The feature that most sets this site apart is an arginine, exposed on a loop between a threonine and a glycine, with a proline close by. Across from the loop lie helices rich in acidic residues. The target is a DUF6434 domain-containing protein from Pseudomonadota, and the binder is an antibody Fv. Every structure and every binding effect described here was computed, not measured.

Target sequence: MAFDWHSDPLTRGTPVTPSYKNTQNVRRFMREQCGPTFKFNRPFMAWILNGVPKTMGDVVDEWQRREVTLP

Starting design, heavy and light chains: VH: QVQLQQSRAELARPGASVKMSCKASGYLFAVGNIQWVKQRPGQALEWIGYIRPLIGKTKNNQKFKDKATLTADKSSSTAYMQLSSLTSDDSAVYYCAREFSSRAYWGQGTTLTVSS VL: DIVLTQSPAILSVTPGDSVSLSCRASQSANYDLHWYQQRSHESPRLLITYISILASGIPSRFSGNGSGTDFTLNINSVETEDFGMYFCQQSGQVPYTFGGGTKLEIK

Numbering is sequential along each chain. Residues marked heavy or light belong to the antibody; all others belong to the target. The arginine is R12, and in the starting design light Y50 packed on it. Light D32 and Y31 held the rest of the loop, while the heavy chain covered the helices around E32, D61 and Q64. Each mutant was compared with the incumbent, the best design so far, and replaced it only if predicted to be better.

## Heavy V31→R with G32→E

Both mutations fell in CDR-H1. V31 packed on D61, Q64 and R65, and G32 made a backbone hydrogen bond to Q64. The double mutant was predicted to bind far more weakly, so the incumbent stayed. Its modelled pose was too uncertain to assign new contacts. Two large, charged side chains in place of two small, uncharged residues probably fitted poorly, though the pair cannot be separated.

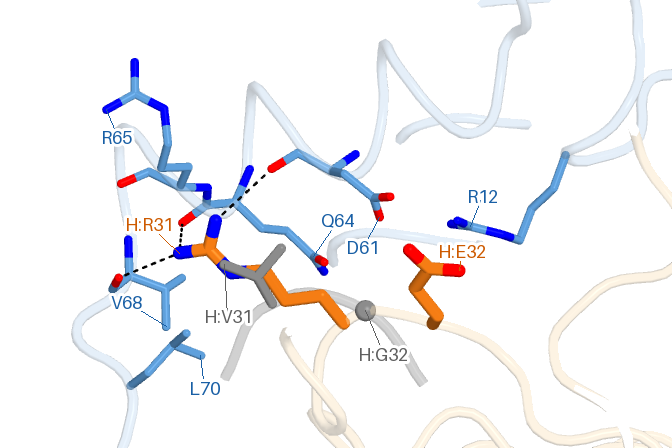
Close-up of heavy V31→R and G32→E, old side chains gray and new ones orange, with target residues R12, D61, Q64, R65, V68 and L70 in blue. Only one of the repeated predictions is pictured each time, with dashes for its possible hydrogen bonds; only those that persist from model to model count as bonds in the text.

## Light Y50→D

Y50, in CDR-L2, packed on R12, G13 and T55. This single mutation was computed to be strongly unfavorable, and the incumbent was kept. No reliable new contacts emerged. Aspartate might have been expected to suit R12 by charge, so the likelier problem is the loss of tyrosine's broad aromatic surface.

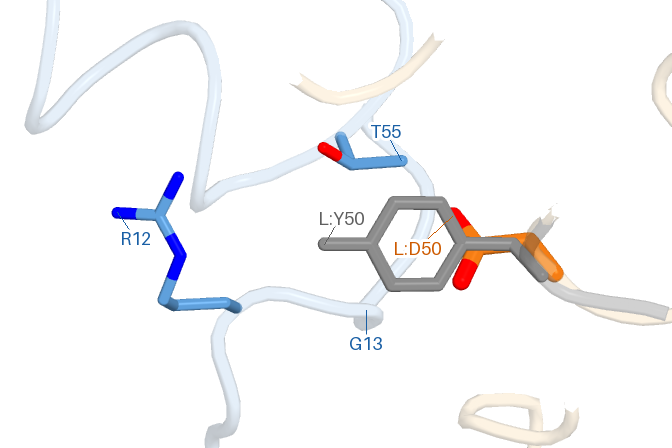
Close-up of light Y50→D, laid onto the earlier design's pose, with target residues R12, G13 and T55.

## Heavy K57→Y with light Y50→Q

Heavy K57, in CDR-H2, only grazed E32, whereas light Y50 packed on R12, G13 and T55. The modelled interaction got weaker, and the incumbent stood. The pose was again too unsure to read. Glutamine, like aspartate, lacks an aromatic ring, which may be why position 50 suffered, but the share owed to K57→Y is unknown.

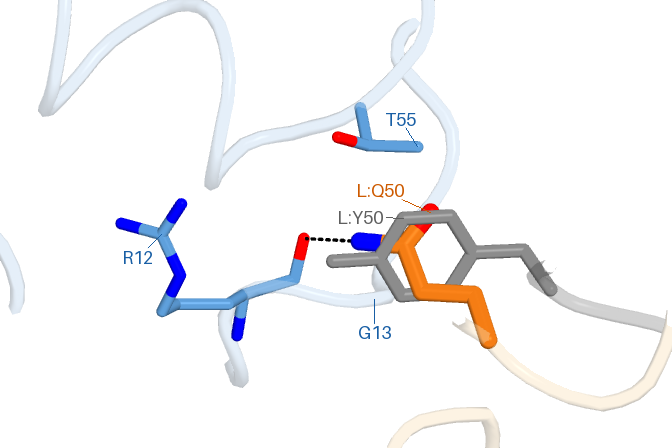
Close-up of light Y50→Q, with target residues R12, G13 and T55.

## Heavy I55→V with light D32→T

I55, in CDR-H2, packed on C34 and G35. D32, in CDR-L1, hydrogen-bonded to T11 and to the backbone of G13. Together the mutations were computed to be unfavorable, leaving the incumbent in place. The new contacts could not be trusted. Threonine lacks aspartate's charge, a plausible cost, but valine's smaller side chain may also have contributed.

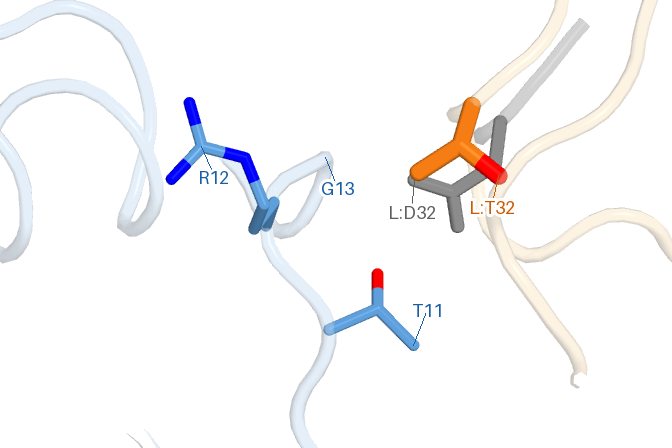
Close-up of light D32→T, with target residues T11, R12 and G13.

## Heavy G32→Q

This mutation tested G32 alone, whose backbone hydrogen-bonded to Q64. The mutant was predicted to bind more weakly, and the incumbent was retained. The model gave no dependable picture of Q32. Since the glycine worked through its backbone, an added side chain probably brought bulk that the contact did not need.

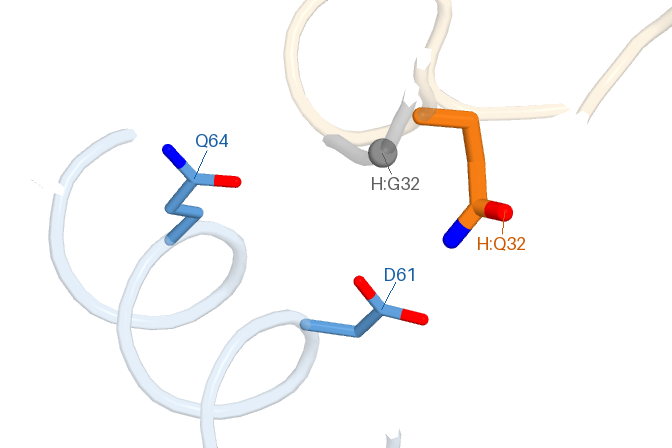
Close-up of heavy G32→Q, with target residues D61 and Q64.

## Heavy L54→V

L54, in CDR-H2, packed on Q64. Shortening it left predicted binding about the same, so the incumbent was not replaced. V54 still packed on Q64. Both side chains are hydrophobic, and the smaller one was apparently sufficient for this contact.

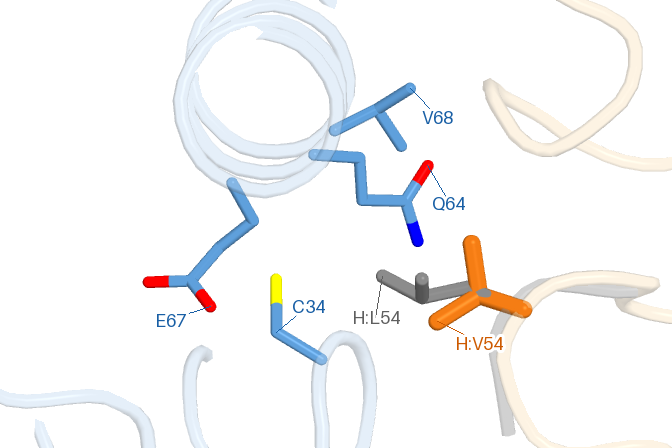
Close-up of heavy L54→V, with target residues C34, Q64, E67 and V68.

## Light D32→E

D32 hydrogen-bonded to T11 and to the backbone of G13. Glutamate kept the negative charge but was longer. Even so, the modelled interaction got weaker, and the incumbent held. The mutant's contacts were not resolved with confidence. With charge unchanged, the extra length is the likeliest culprit.

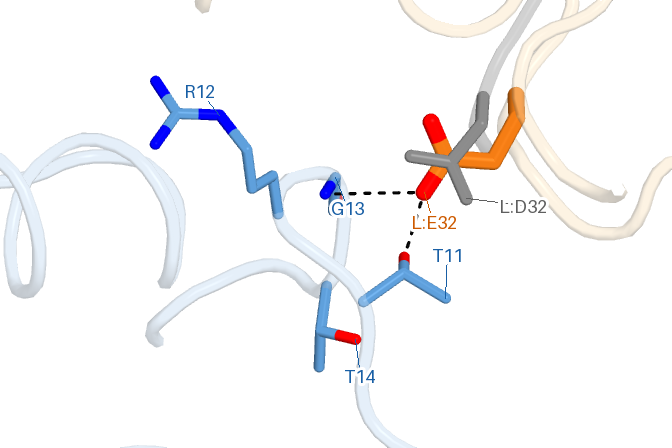
Close-up of light D32→E, with target residues T11, R12, G13 and T14.

## Heavy S102→R

S102, in CDR-H3, had no steady contact with the target. Its replacement by arginine was computed to be favorable, by a clear margin, and the mutant became the new incumbent. R102 formed a salt bridge with D58, hydrogen-bonded to the backbone of V52 and packed on K54. Opposite charge probably explains much of the gain. Elsewhere, heavy F100 gained packing on R65, heavy S101 a backbone hydrogen bond to D61, and light Y50 a hydrogen bond to R12, while heavy V31 lost its packing on D61 and R65.

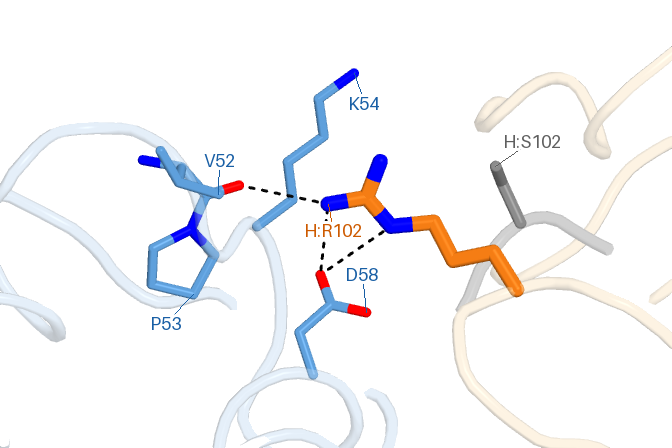
Close-up of heavy S102→R, with target residues V52, P53, K54 and D58.

## Heavy G32→H with R52→T

G32 still made its backbone hydrogen bond to Q64. R52, in CDR-H2, hydrogen-bonded to the backbone of E32 and packed on Q33. The double mutant was predicted to bind more weakly, and the R102 design remained the incumbent. H32 had no steady contact, T52 only brushed Q33 and Q64, and heavy F100 lost its packing on R65. Threonine is shorter and uncharged, so it probably could not replace arginine near E32, but the loss belongs to the pair.

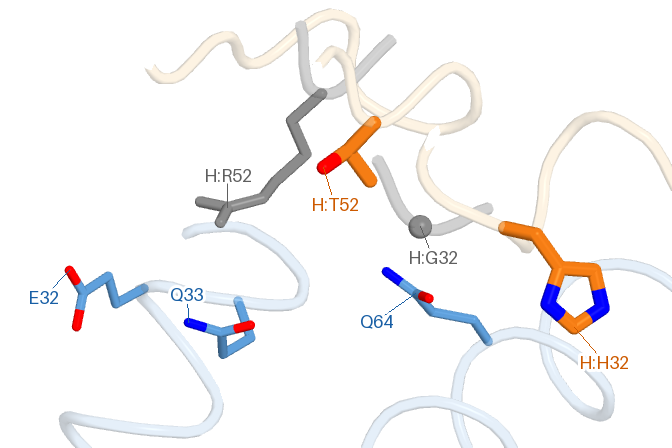
Close-up of heavy R52→T and G32→H, with target residues E32, Q33 and Q64.

## Heavy S101→R with light D32→H

S101, in CDR-H3, made a backbone hydrogen bond to D61, and light D32 kept its bonds to T11 and the backbone of G13. This combination was computed to be highly unfavorable, and the incumbent survived. No trustworthy contacts were modelled for either new residue. An arginine near D61 looks reasonable by charge, so the contacts do not explain why the pair did so badly.

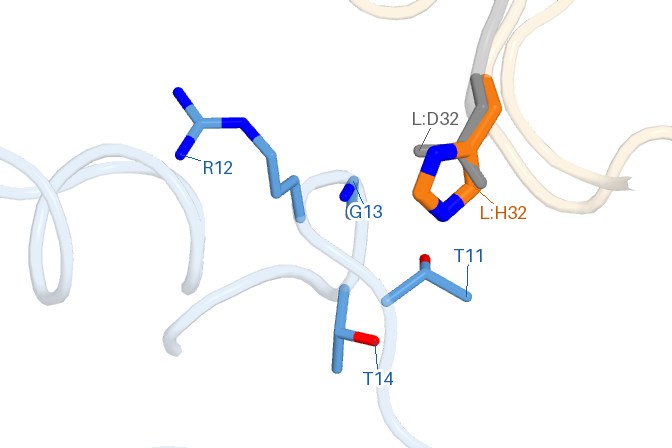
Close-up of light D32→H, laid onto the earlier design's pose, with target residues T11, R12, G13 and T14.

## Heavy G32→S with light Y31→T

Heavy G32 offered its backbone to Q64, and light Y31, in CDR-L1, packed on G13 and P15. Predicted binding weakened greatly, so the incumbent was unchanged. The new pose was not dependable. Threonine's lack of an aromatic surface for P15 may have mattered, but serine at position 32 could share the blame.

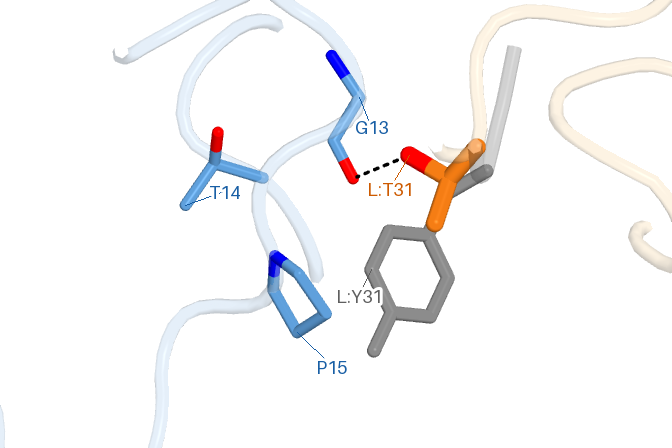
Close-up of light Y31→T, with target residues G13, T14 and P15.

## Light Y31→F

Here Y31, packed on G13 and P15, lost only its hydroxyl. The modelled interaction was essentially unchanged, and the incumbent stayed. F31 packed on the same two residues, which suggests that the ring matters more than the hydroxyl. Heavy I55 also packed more firmly on C34 and G35, with no visible benefit to the prediction.

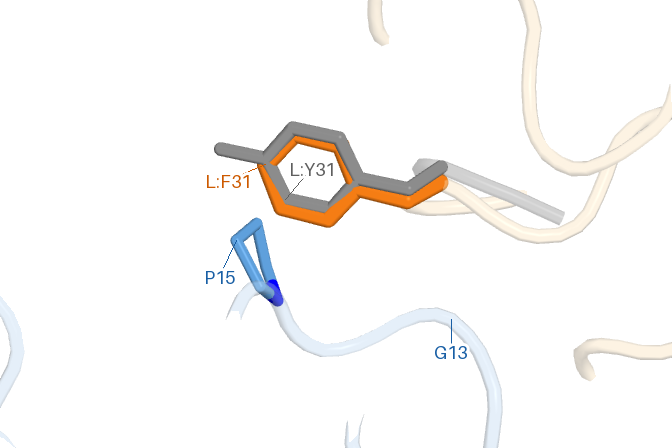
Close-up of light Y31→F, with target residues G13 and P15.

## Heavy G32→S with I55→V

G32 held Q64 through its backbone, while I55 in the incumbent made only light contact with E32, C34 and G35. The mutant was predicted to bind more weakly and was not carried forward. Its contacts could not be assigned reliably. An added side chain at position 32 is a plausible cause, though the valine was never tested alone.

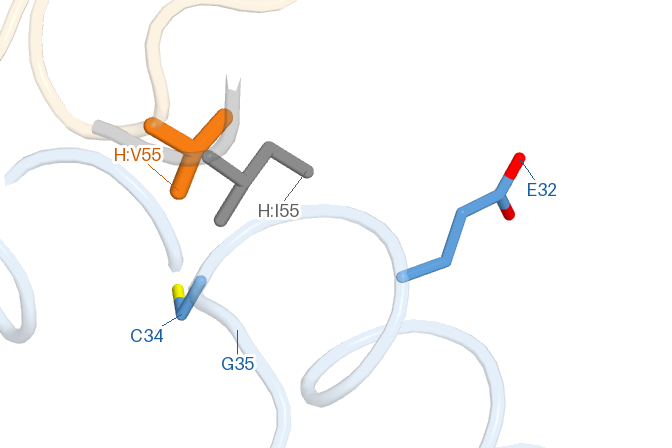
Close-up of heavy I55→V, with target residues E32, C34 and G35.

## Heavy R102→D with light Y31→L

R102 bridged to D58, bonded to the backbone of V52 and packed on K54, and light Y31 packed on G13 and P15. Changing both was computed to be unfavorable, and the incumbent kept its place. D102 had no steady contact, and L31 kept only P15. Heavy V31 regained D61 and R65, but F100 lost R65, S101 lost D61, light Y50 lost its hydrogen bond to R12, and heavy R98 came near R12 with like charge. Aspartate cannot form a salt bridge with D58, a likely part of the cost.

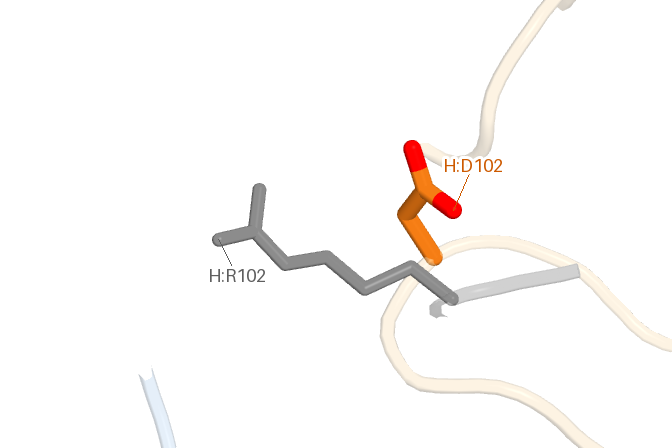
Close-up of heavy R102→D, with the old binder laid onto the new pose and no target residue drawn.

## Heavy L54→I with light D32→E

L54 lightly touched C34, Q64 and E67, and light D32 held T11 and the backbone of G13. The modelled interaction got weaker, so the incumbent remained. Neither new residue was placed confidently. D32→E had already been unfavorable by itself in an earlier background, so its length may account for the result, and L54→I cannot be judged.

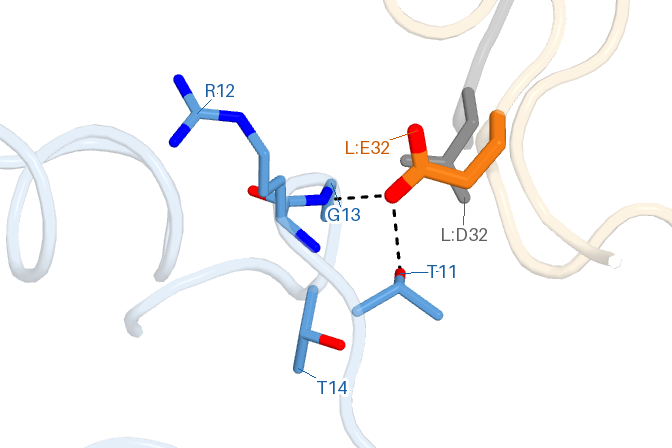
Close-up of light D32→E, with target residues T11, R12, G13 and T14.

## Heavy L28→Y with light I53→Y

L28, in CDR-H1, packed on V68, and light I53, in CDR-L2, only skimmed K54 and T55. The double mutant was predicted to bind far more tightly and became the incumbent. Y28 packed on V68 and T69, Y53 packed on K54, and heavy E99 gained a salt bridge with R12. The larger aromatic side chains probably added contact surface, but the two contributions were not separated.

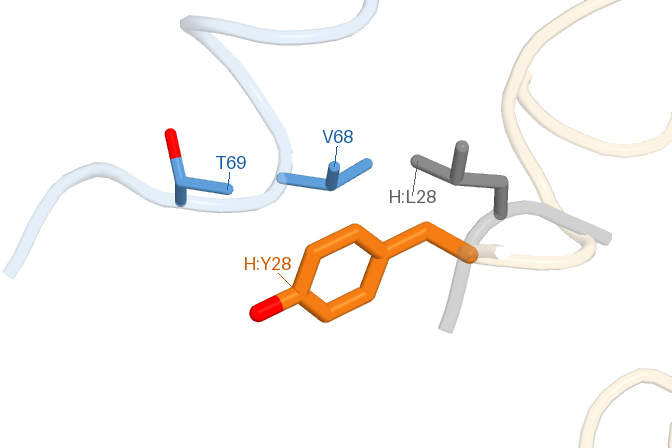
Close-up of heavy L28→Y, with target residues V68 and T69.

## Heavy S101→Y with light N30→L

S101 made its backbone hydrogen bond to D61, and light N30, in CDR-L1, barely reached T11. Together the mutations were computed to be favorable, again clearly, and this mutant became the incumbent. Y101 kept the backbone bond, packed on D58, D61 and E62, and hydrogen-bonded to E62. L30 remained peripheral, near P9 and T11. Tyrosine's size and polar hydroxyl plausibly suited this acidic helix, though the pair was tested only together. Heavy Y28 gained R65 and V31 regained D61, while V31 lost V68 and light Y50 lost T55.

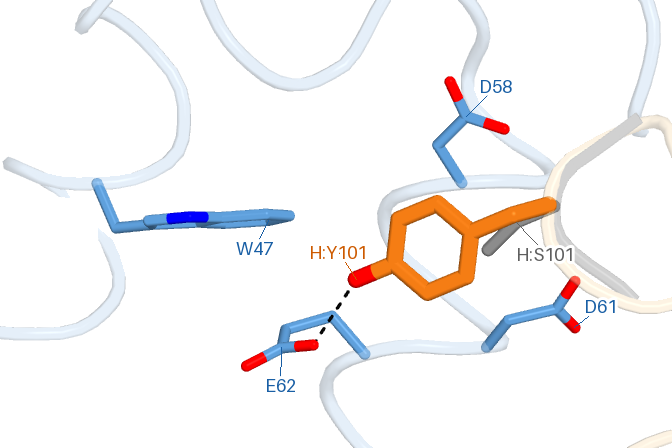
Close-up of heavy S101→Y, with target residues W47, D58, D61 and E62.

## The best design

The last incumbent was the best overall, and was predicted to bind far more tightly than the start. It carried heavy L28→Y, S101→Y and S102→R, and light N30→L and I53→Y. Its modelled interface was confident.

Final design, heavy and light chains: VH: QVQLQQSRAELARPGASVKMSCKASGYYFAVGNIQWVKQRPGQALEWIGYIRPLIGKTKNNQKFKDKATLTADKSSSTAYMQLSSLTSDDSAVYYCAREFYRRAYWGQGTTLTVSS VL: DIVLTQSPAILSVTPGDSVSLSCRASQSALYDLHWYQQRSHESPRLLITYISYLASGIPSRFSGNGSGTDFTLNINSVETEDFGMYFCQQSGQVPYTFGGGTKLEIK

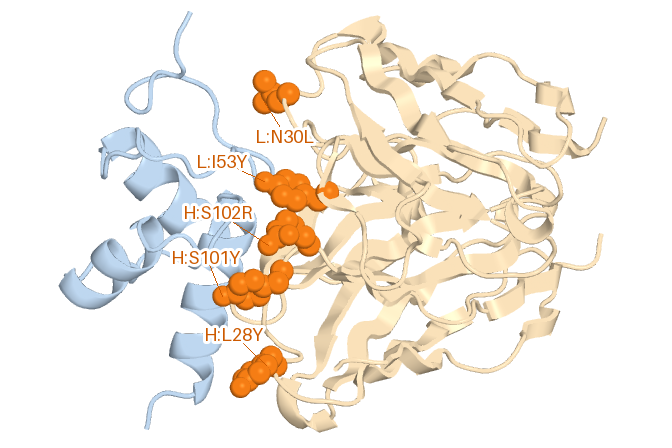
The whole final complex, target pale blue and binder pale orange, with side chains that differ from the start shown as orange spheres.

## What this target wants from a binder

The predictions favor an aromatic residue at light 50, over R12 and G13; aspartate and glutamine both did poorly there, the latter alongside another mutation. At light 31, a ring against G13 and P15 is favored, with or without its hydroxyl. Light 32 is best left as aspartate: the longer glutamate failed alone, and threonine and histidine failed in pairs.

On the helices, acidic D58 favors a positive side chain at heavy 102, the one gain traced to a single mutation. Tyrosine at heavy 101 looks well suited to D61 and E62, and arginine at heavy 52 to E32, but both inferences rest on paired mutations. So does the case for tyrosine at heavy 28 and light 53, near R65 and K54. Heavy 32 is best kept as glycine, whose backbone meets Q64; every replacement tried was unfavorable, although only glutamine was tested alone. Heavy 54 needs a modest hydrophobic side chain, and valine served as well as leucine.

The patterns to avoid are lost aromatic surface over the R12 loop, added side chains at heavy 32, and negative charge facing D58.